The target is a 4Fe-4S dicluster domain-containing protein from Comamonadaceae.

Target sequence: MPDHLSKRTAVLPVIARNLCTGCGWCVAACPDHLLVLEVDGQRRKAAELPRPELCPGCGKCLPVCNFRAIRLVKRSAQVPAGGP

Starting antibody Fv, numbered sequentially along each chain: VH: QVQLQQSGAEVKKPGSSVKVSCKASGGSSNSPYISWVRQAPGQGLEWMGGIFITRGAPNYAQKFQGRVTITADESTSTAYMELSSLRSEDTAVYYCAQEDDSFEALDYWGKGTLVTVSS VL: SYVLTQPPSASGTPGQRVAISCSGSNSNIGVLFVHWYQQLPGAAPKLLIYSDNSRASGVPDRFSGSNSGTSASLAISRLQSEDEADYYCAALDLGSFGWVFGGGTKVTVL

A model of the two together, with the target as the first chain:
């Protein structure tokens, strides 16, 4: 397997709520149906990954985001609470 | 192979604007993202922003918000960066670079466009 | 000021090993991949190492990348005169959702 394919299985998507418009393209692109649209306390709709342990790290959600609101972070890393 | 062809060098006066172009060709990416990175003489690399040529809104580095405008023309596969209210500190080589969809790396770089700001 | 911290210079004689550090934070290197760029005099930057430790096409195996925690390192073994260049580390940053770079390291081959 190429090195870049191995590293993709070690990642999961993180969504920047301040860049996300709630368009739903990433939700539609997820083959495992793991992304959802949620409304926060400020009534802003954004994509979320509620069960990150189920995500295979395929990265198909990344190229469909028109607002570049999704990054692939290392699965073993401690991501700060609240995204950016 | 991906090629990024940039417009030629420019000499500008303080207070004016410059618009640099970057034509992308030869790639297999469905949605190429072009970033703009500048380098002042003797200095390091500084990301300015970027855009999907085919779709989406531009992204801007906070430092350049309000002075930079990044656009694209899908029909010519060309991205543009316009920097307004030029100062002598804006003298730099302005690079465009294409990101790899898979690894989010700046894989392919244009040759750069020298912009000189002098009175 | 650069978000990632690199030494401004490093030097060695042909055949030596030179290492370049890159210090970041949990908003970039600690959670995202590090990439390394080589910039030869008068040229555009060129991707050297991607995703922490993968060599770009055509890059000799004497170039290697590693990372631990919020820091990364580029090593050049069997240093050669053509390795004289500026080297930059780069990563995406979760705070700005944009690219951050180190200030660059000028490698001199003595």
């Amino acid at each position: 397997m190429p090195d870049h394919l191995s590293k993709r299985t070690a990642v999961l998507p993180v969504i920047a709520r301040n860049l996300c418009t709630g368009c739903g393209w990433c939700v539609a692109a997820c083959p495992d149906h793991l992304l959802v649209l949620e409304v926060d306390g400020q009534r802003r709709k954004a994509a979320e990954l509620p069960r990150p342990e189920l995500c295979p790290g395929c990265g198909k959600c990344l190229p469909v985001c028109n607002f570049r609101a999704i990054r692939l972070v290392k699965r073993s890393a401690q991501v700060p609470a609240g995204g950016p | 192979q991906v090629q990024l062809q940039q417009s030629g060098a420019e000499v500008k006066k303080p207070g004016s604007s410059v618009k640099v172009s970057c034509k992308a060709s030869g790639g297999s990416s469905n949605s190429p993202y072009i970033s703009w990175v500048r380098q002042a003489p003797g200095q390091g690399l500084e990301w300015m922003g970027g855009i999907f040529i085919t779709r989406g809104a531009p992204n801007y580095a906070q430092k350049f918000q309000g002075r930079v405008t990044i656009t694209a023309d899908e029909s010519t596969s060309t991205a543009y960066m316009e920097l307004s209210s030029l100062r002598s500190e804006d003298t730099a080589v302005y690079y465009c670079a294409q990101e790899d969809d898979s690894f989010e790396a700046l894989d392919y770089w244009g040759k750069g466009t020298l912009v000189t700001v002098s009175s | 000021s650069y978000v990632l911290t690199q030494p401004p210079s490093a030097s060695g004689t042909p055949g030596q090993r030179v290492a370049i550090s890159c210090s970041g934070s949990n908003s970039n290197i600690g959670v995202l991949f590090v990439h390394w760029y080589q910039q030869l005099p008068g040229a555009a930057p060129k991707l050297l190492i991607y995703s922490d430790n993968s060599r770009a096409s055509g890059v000799p195996d004497r170039f290697s990348g590693s990372n631990s925690g919020t820091s990364a390192s580029l090593a050049i073994s069997r240093l050669q005169s053509e390795d004289e260049a500026d080297y930059y580390c780069a990563a995406l940053d979760l705070g700005s959702f944009g690219w951050v770079f180190g200030g660059g390291t000028k490698v001199t081959v003595l």

All structures and binding effects described here are computed predictions, and none has been measured in a laboratory.

With the starting design as the baseline, heavy G56Q with light G95D is predicted to leave affinity about where it is. Neither position, in CDR-H2 and CDR-L3 respectively, holds a steady contact before or after. The added side chains apparently find no partner, and both glycines stay.

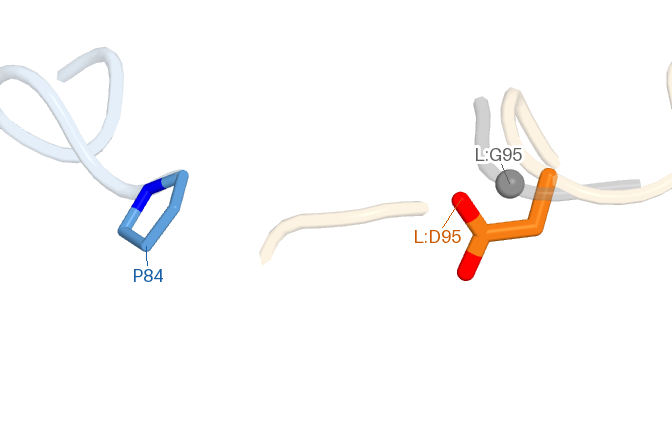
Light G95D near target P84, with the old side chain gray, the new one orange and the target's residues blue. Here and below, any dashes link polar atoms that lie close in one sampled model; the text counts only contacts that most of the models share.

Put simply, heavy D107Q with light V31R makes the modelled binder stick more tightly. Light 31, in CDR-L1, keeps its backbone hydrogen bond to target K74 but loses its contact with target A77. Heavy 107, in CDR-H3, stays out of steady contact. The pose shifts, separating light F33 from target K7 and light L94 from target R71. These losses do not explain the gain, and neither mutation can be credited alone. Both carry forward.

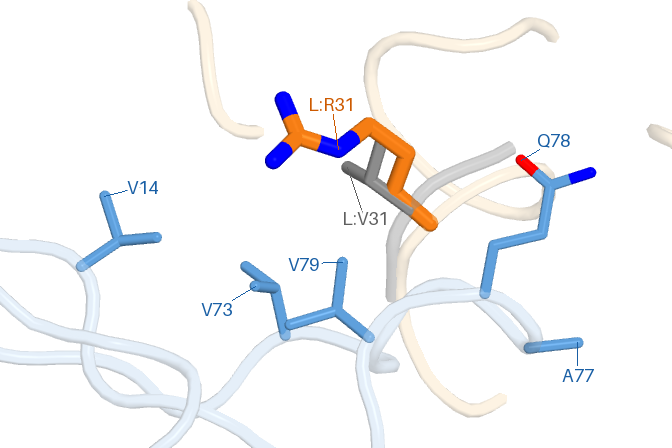
Light V31R with target V14, V73, A77, Q78 and V79.

Light R31W with F33Q is likely, relative to the best design so far, to be highly detrimental to binding. Previously, light R31 bonded to the backbone of target K74, while light F33 lay against target V11 and K74. The variant cannot be placed reliably, so its contacts are unknown. Losing the aromatic ring or fitting in a bulky tryptophan could each be responsible.

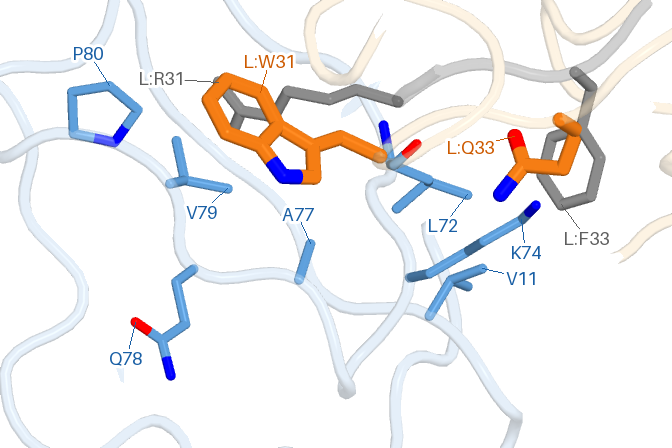
Light R31W and F33Q with target V11, L72, K74 and A77 through P80.

When introduced into this binder, light R31V with F97Y impairs predicted binding. The restored valine regains target A77. In CDR-L3, F97 had nestled among target A16, L19, A69, I70 and R71; in the shifted pose, tyrosine gains a backbone hydrogen bond involving R71 but loses A69 and I70. A hydroxyl may suit this largely nonpolar patch poorly, though the reversion at light 31 could also matter.

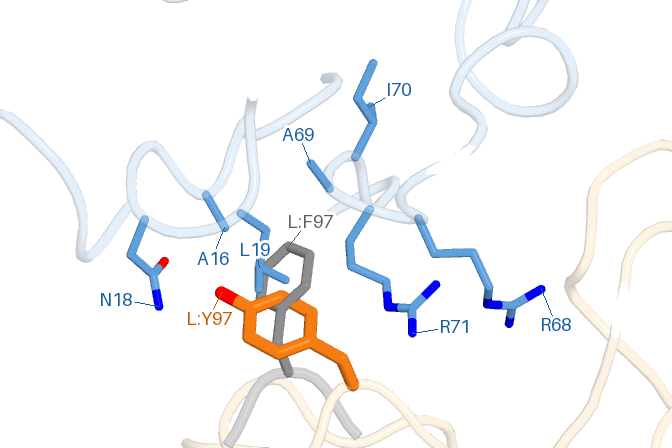
Light F97Y with target A16, N18, L19 and R68 through R71.

Modelling suggests that, with heavy S31H and N59W, the binder loses a great deal of affinity. Heavy 31, in CDR-H1, has no steady contact either way. In CDR-H2, N59 only grazed target L19, F67 and R68, whereas tryptophan rests against L19. The pose also moves, so the large ring may win its contact by disturbing the wider fit.

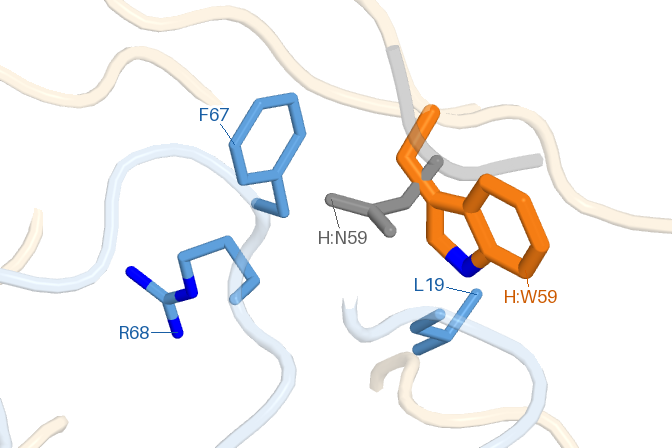
Heavy N59W with target L19, F67 and R68.

Against the best design so far, heavy Y33E with T54Y lowers predicted affinity. In CDR-H1, the ring of Y33 lay against target R68, and glutamate substitutes a salt bridge. As the pose shifts, heavy D101 also pairs with R68, while heavy 54 remains without a steady partner. Charged groups must shed water to pair up, so these bridges may not repay the lost ring.

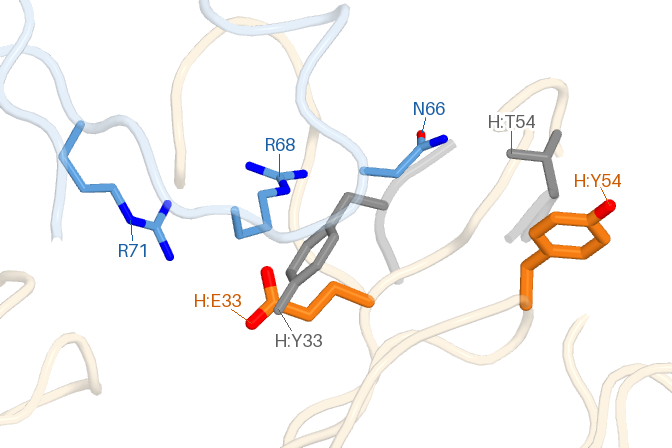
Heavy Y33E and T54Y with target N66, R68 and R71.

In short, heavy D101L is expected to make the binder hold the target more tightly. This CDR-H3 aspartate only brushed target L62, whereas leucine settles against both L62 and P63 on a target helix. Heavy E104 also gains a hydrogen bond to the backbone of target L72, while light S51 loses one to target K7. Covering a nonpolar surface with a nonpolar side chain, in place of a charge, is the probable benefit. With no accompanying mutation, the credit belongs to L101, which carries forward.

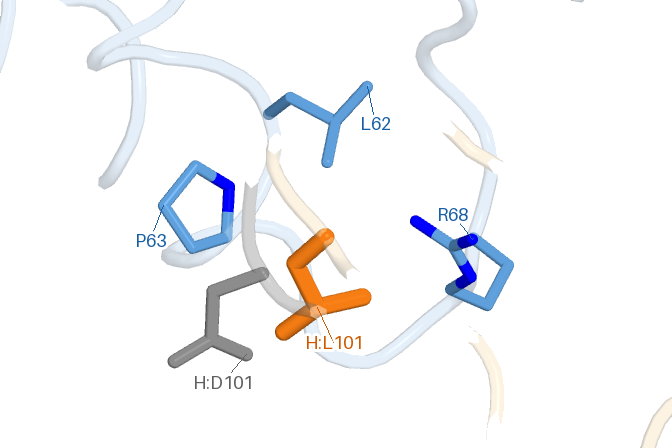
Heavy D101L with target L62, P63 and R68.

Heavy S31N with S102Y is likely neutral for binding relative to the best design so far. Heavy N31 just reaches target N66. In CDR-H3, S102 skimmed target L72, while tyrosine lies against target L5, G59 and P63. However, heavy L101 and E104 both let go of target L62. The loop seems to trade one set of contacts for another, and neither mutation is kept.

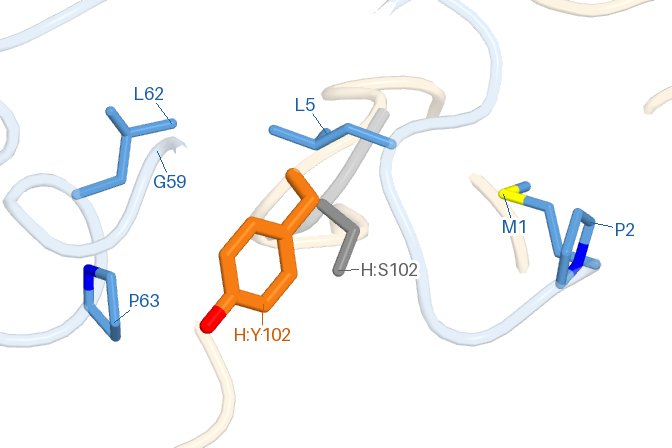
Heavy S102Y with target M1, P2, L5, G59, L62 and P63.

Introduced together, heavy E104D and light L32V have little effect on predicted binding. The shorter acid in CDR-H3 keeps its salt bridge to target R71 and adds one to R68, but gives up target L62 and L72. In CDR-L1, valine exchanges leucine's contact with target V73 for a backbone hydrogen bond involving K74. Polar gains may roughly offset nonpolar losses, and the best design so far stands.

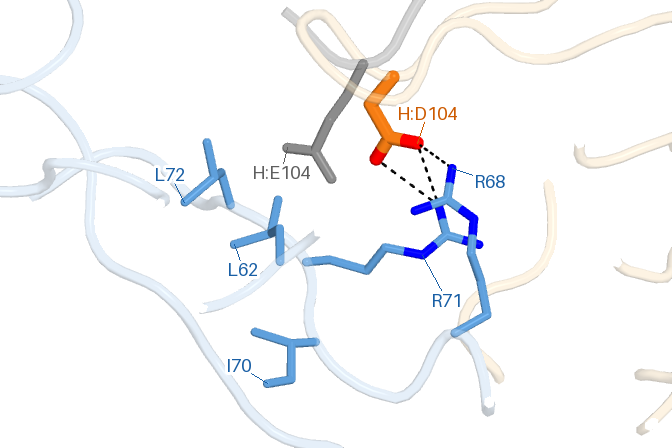
Heavy E104D with target L62, R68, I70, R71 and L72.

Modelling suggests that, with heavy F52G and S102P, the binder gains affinity. Removing the CDR-H2 ring gives up close contact with target N66 and R68, and heavy R55 also releases N66. In their place, heavy S31 and T54 hydrogen-bond to N66, and heavy N59 meets target L19. Proline at heavy 102 rests against target R8, which serine did not. Glycine may let CDR-H2 settle closer while proline steadies CDR-H3, but their contributions cannot be separated. Both carry forward.

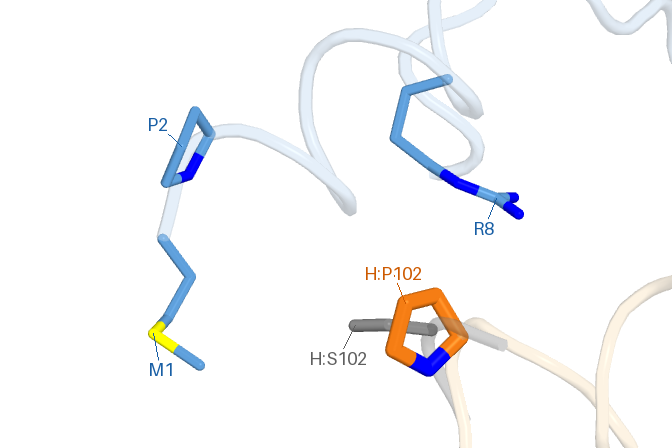
Heavy S102P with target M1, P2 and R8.

With this new best design as the baseline, heavy N30L keeps predicted affinity about level. Either side chain at this CDR-H1 position only skims target P63, and heavy F103 loses contact with target H4. Leucine probably sits too far out to bury much surface, and it is not kept.

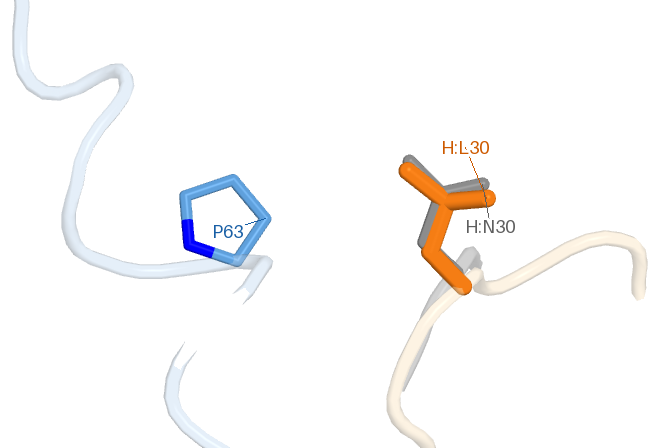
Heavy N30L with target P63.

Put simply, light R31M with L32Y makes the modelled binder stick less tightly. Methionine keeps the backbone bond to target K74 and reaches A77 and V79, while tyrosine adds target L72 to the existing V73 contact. Meanwhile, light L94 loses target V73 and light F97 loses target I15. The reshaped CDR-L1 may displace CDR-L3, a reminder to look beyond the mutated residues.

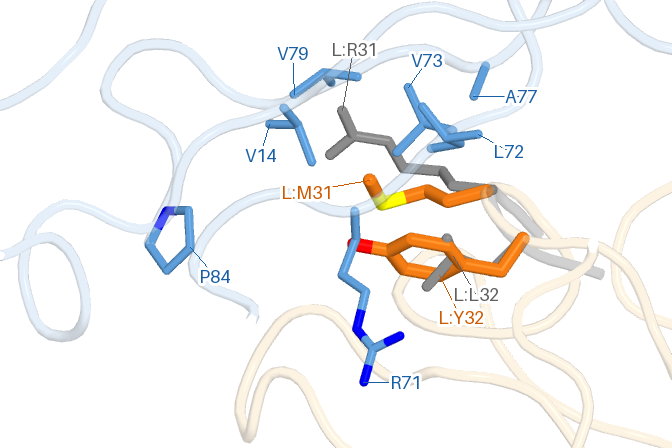
Light R31M and L32Y with target V14, R71, L72, V73, A77, V79 and P84.

Light L32I is likely neutral for binding compared with the best design so far. Like valine earlier, isoleucine exchanges the target V73 contact for a backbone hydrogen bond involving K74. CDR-H3 picks up target M1 and R68 but releases R8 and H4. Light 32 appears to tolerate different aliphatic shapes, and leucine stays.

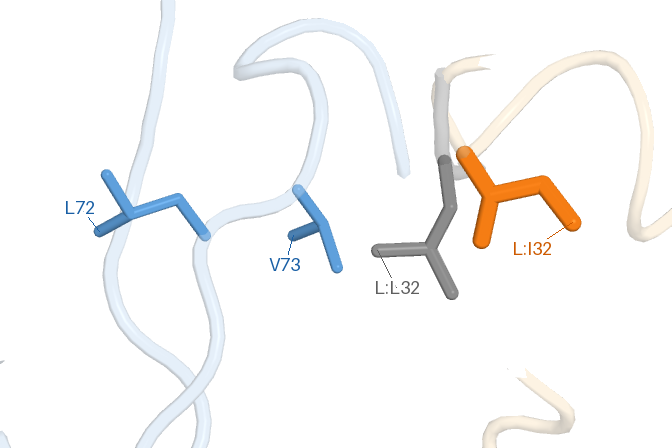
Light L32I with target L72 and V73.

When introduced into this binder, heavy G56D with P102N impairs predicted binding. Glycine lay lightly against target N66 and F67, but aspartate has no steady contact. Asparagine swaps proline's contact with target R8 for a backbone hydrogen bond involving H4. Heavy T54 also loses its bond to target N66, and heavy L101 leaves target L62. Both loops seem unsettled, so either mutation could carry the cost.

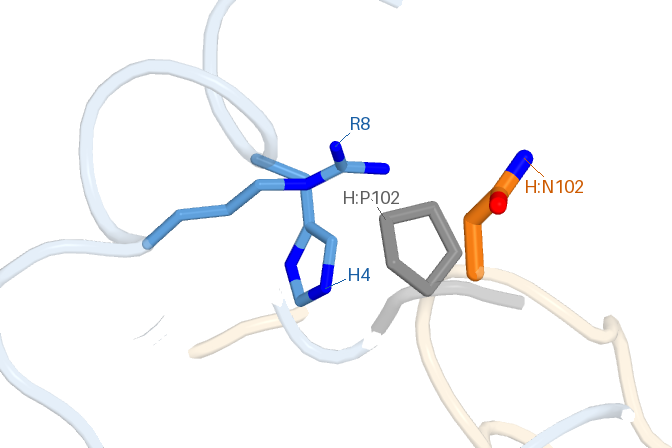
Heavy P102N with target H4 and R8.

Modelling suggests that, with light L92P, the binder loses affinity. Both side chains at this CDR-L3 position contact target R71, but light L32 now loses target V73 and heavy P102 loses target R8. Proline restricts the backbone and removes its amide hydrogen, which may distort the loop and the way its neighbours meet the target.

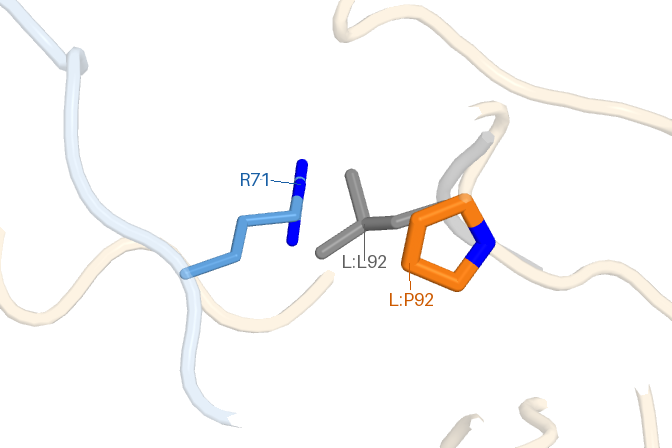
Light L92P with target R71.

Against the best design so far, heavy G56R sharply lowers predicted affinity. Arginine loses glycine's slight contact with target N66 and F67. Heavy R55 moves against those residues instead, while heavy T54 loses its backbone bond to N66 and light F97 loses target I15. The same losses accompanied G56D. Glutamine was tolerated here while heavy F52 was present, so the rearranged CDR-H2 may now depend on glycine's small size or backbone freedom.

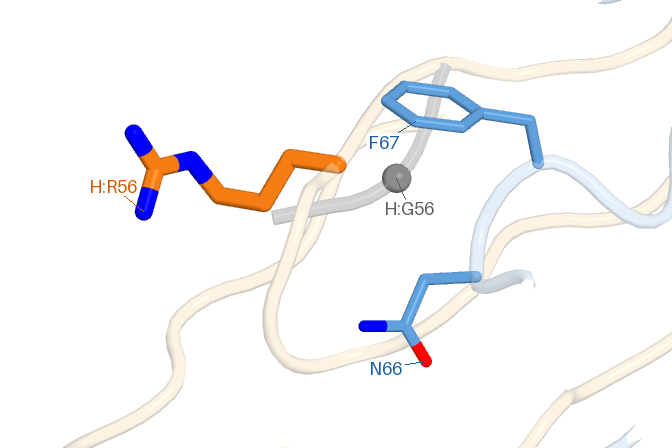
Heavy G56R with target N66 and F67.

In short, heavy Y33W with L101F is expected to make the binder hold the target less tightly. Tryptophan extends beyond target R68 to L62 and R71, and phenylalanine keeps leucine's contacts with target L62 and P63. Yet heavy N59 loses target L19, and light F97 loses target I15. The larger rings, both against L62, may crowd the site and lever other residues away.

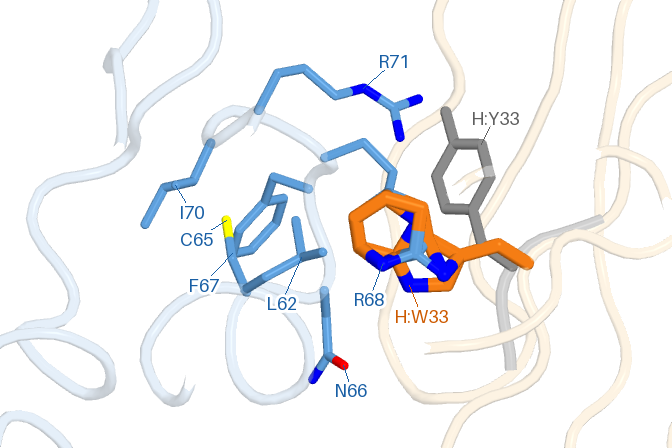
Heavy Y33W with target L62, C65 through R68, I70 and R71.

Heavy Y33I with light N53Y is likely to be highly detrimental to binding relative to the best design so far. Isoleucine still touches target R68 but offers no flat aromatic face to the arginine. In CDR-L2, tyrosine loses asparagine's faint contact with target K7. Heavy P102 also leaves target R8, and light F97 leaves target I15. The missing ring is a plausible cause, though the light mutation may share the blame.

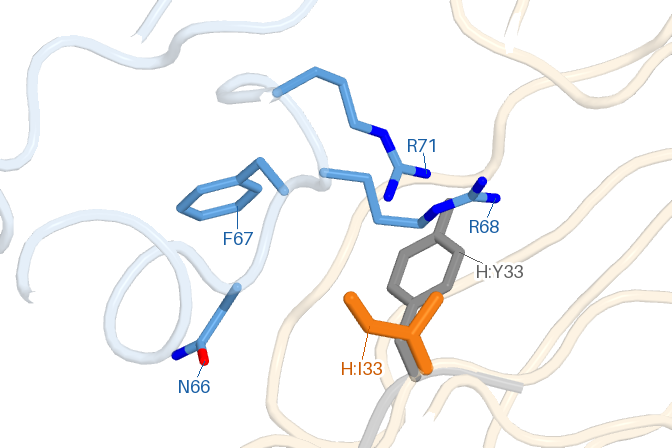
Heavy Y33I with target N66, F67, R68 and R71.

The best design overall combines heavy F52G, D101L, S102P and D107Q with light V31R, and is predicted to bind far better than the start, with a confidently modelled interface.

Final sequence: VH: QVQLQQSGAEVKKPGSSVKVSCKASGGSSNSPYISWVRQAPGQGLEWMGGIGITRGAPNYAQKFQGRVTITADESTSTAYMELSSLRSEDTAVYYCAQEDLPFEALQYWGKGTLVTVSS VL: SYVLTQPPSASGTPGQRVAISCSGSNSNIGRLFVHWYQQLPGAAPKLLIYSDNSRASGVPDRFSGSNSGTSASLAISRLQSEDEADYYCAALDLGSFGWVFGGGTKVTVL

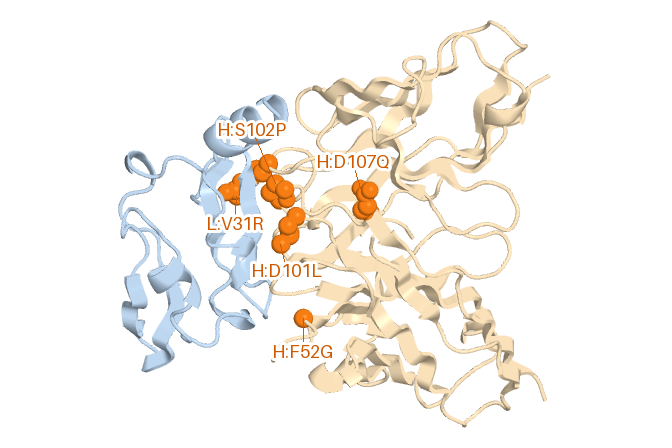
The final complex, with the target pale blue, the binder pale orange and side chains that differ from the start as orange spheres.

For this target, the predictions favor nonpolar side chains that fit without crowding. Leucine at heavy 101, against target L62 and P63, is the clearest gain. Phenylalanine at light 97 covers target V14 through A16, L19 and A69 through R71. Light F33 covers target V11 and K74, and leucines at light 92 and 94 meet target R71 and V73. Light 32 accepts leucine or a similar aliphatic residue.

The target's basic residues are met by acids and a ring: heavy E99 pairs with R68 and R71, heavy E104 with R71, and light D52 with K74, while heavy Y33 lies against R68. Every variant replacing that tyrosine is predicted to bind more weakly, although each carries another mutation. Arginine at light 31, whose backbone bonds to target K74, is favored together with heavy Q107.

Near target N66 and F67, the predictions favor a compact CDR-H2. Glycine at heavy 52 arrives with proline at heavy 102, and in that setting heavy 56 is best left as glycine. They disfavor arginine there, proline at light 92 and, less certainly, bulky rings at heavy 59 or light 31 and 32. A new contact is worth little when it costs the ones already in place.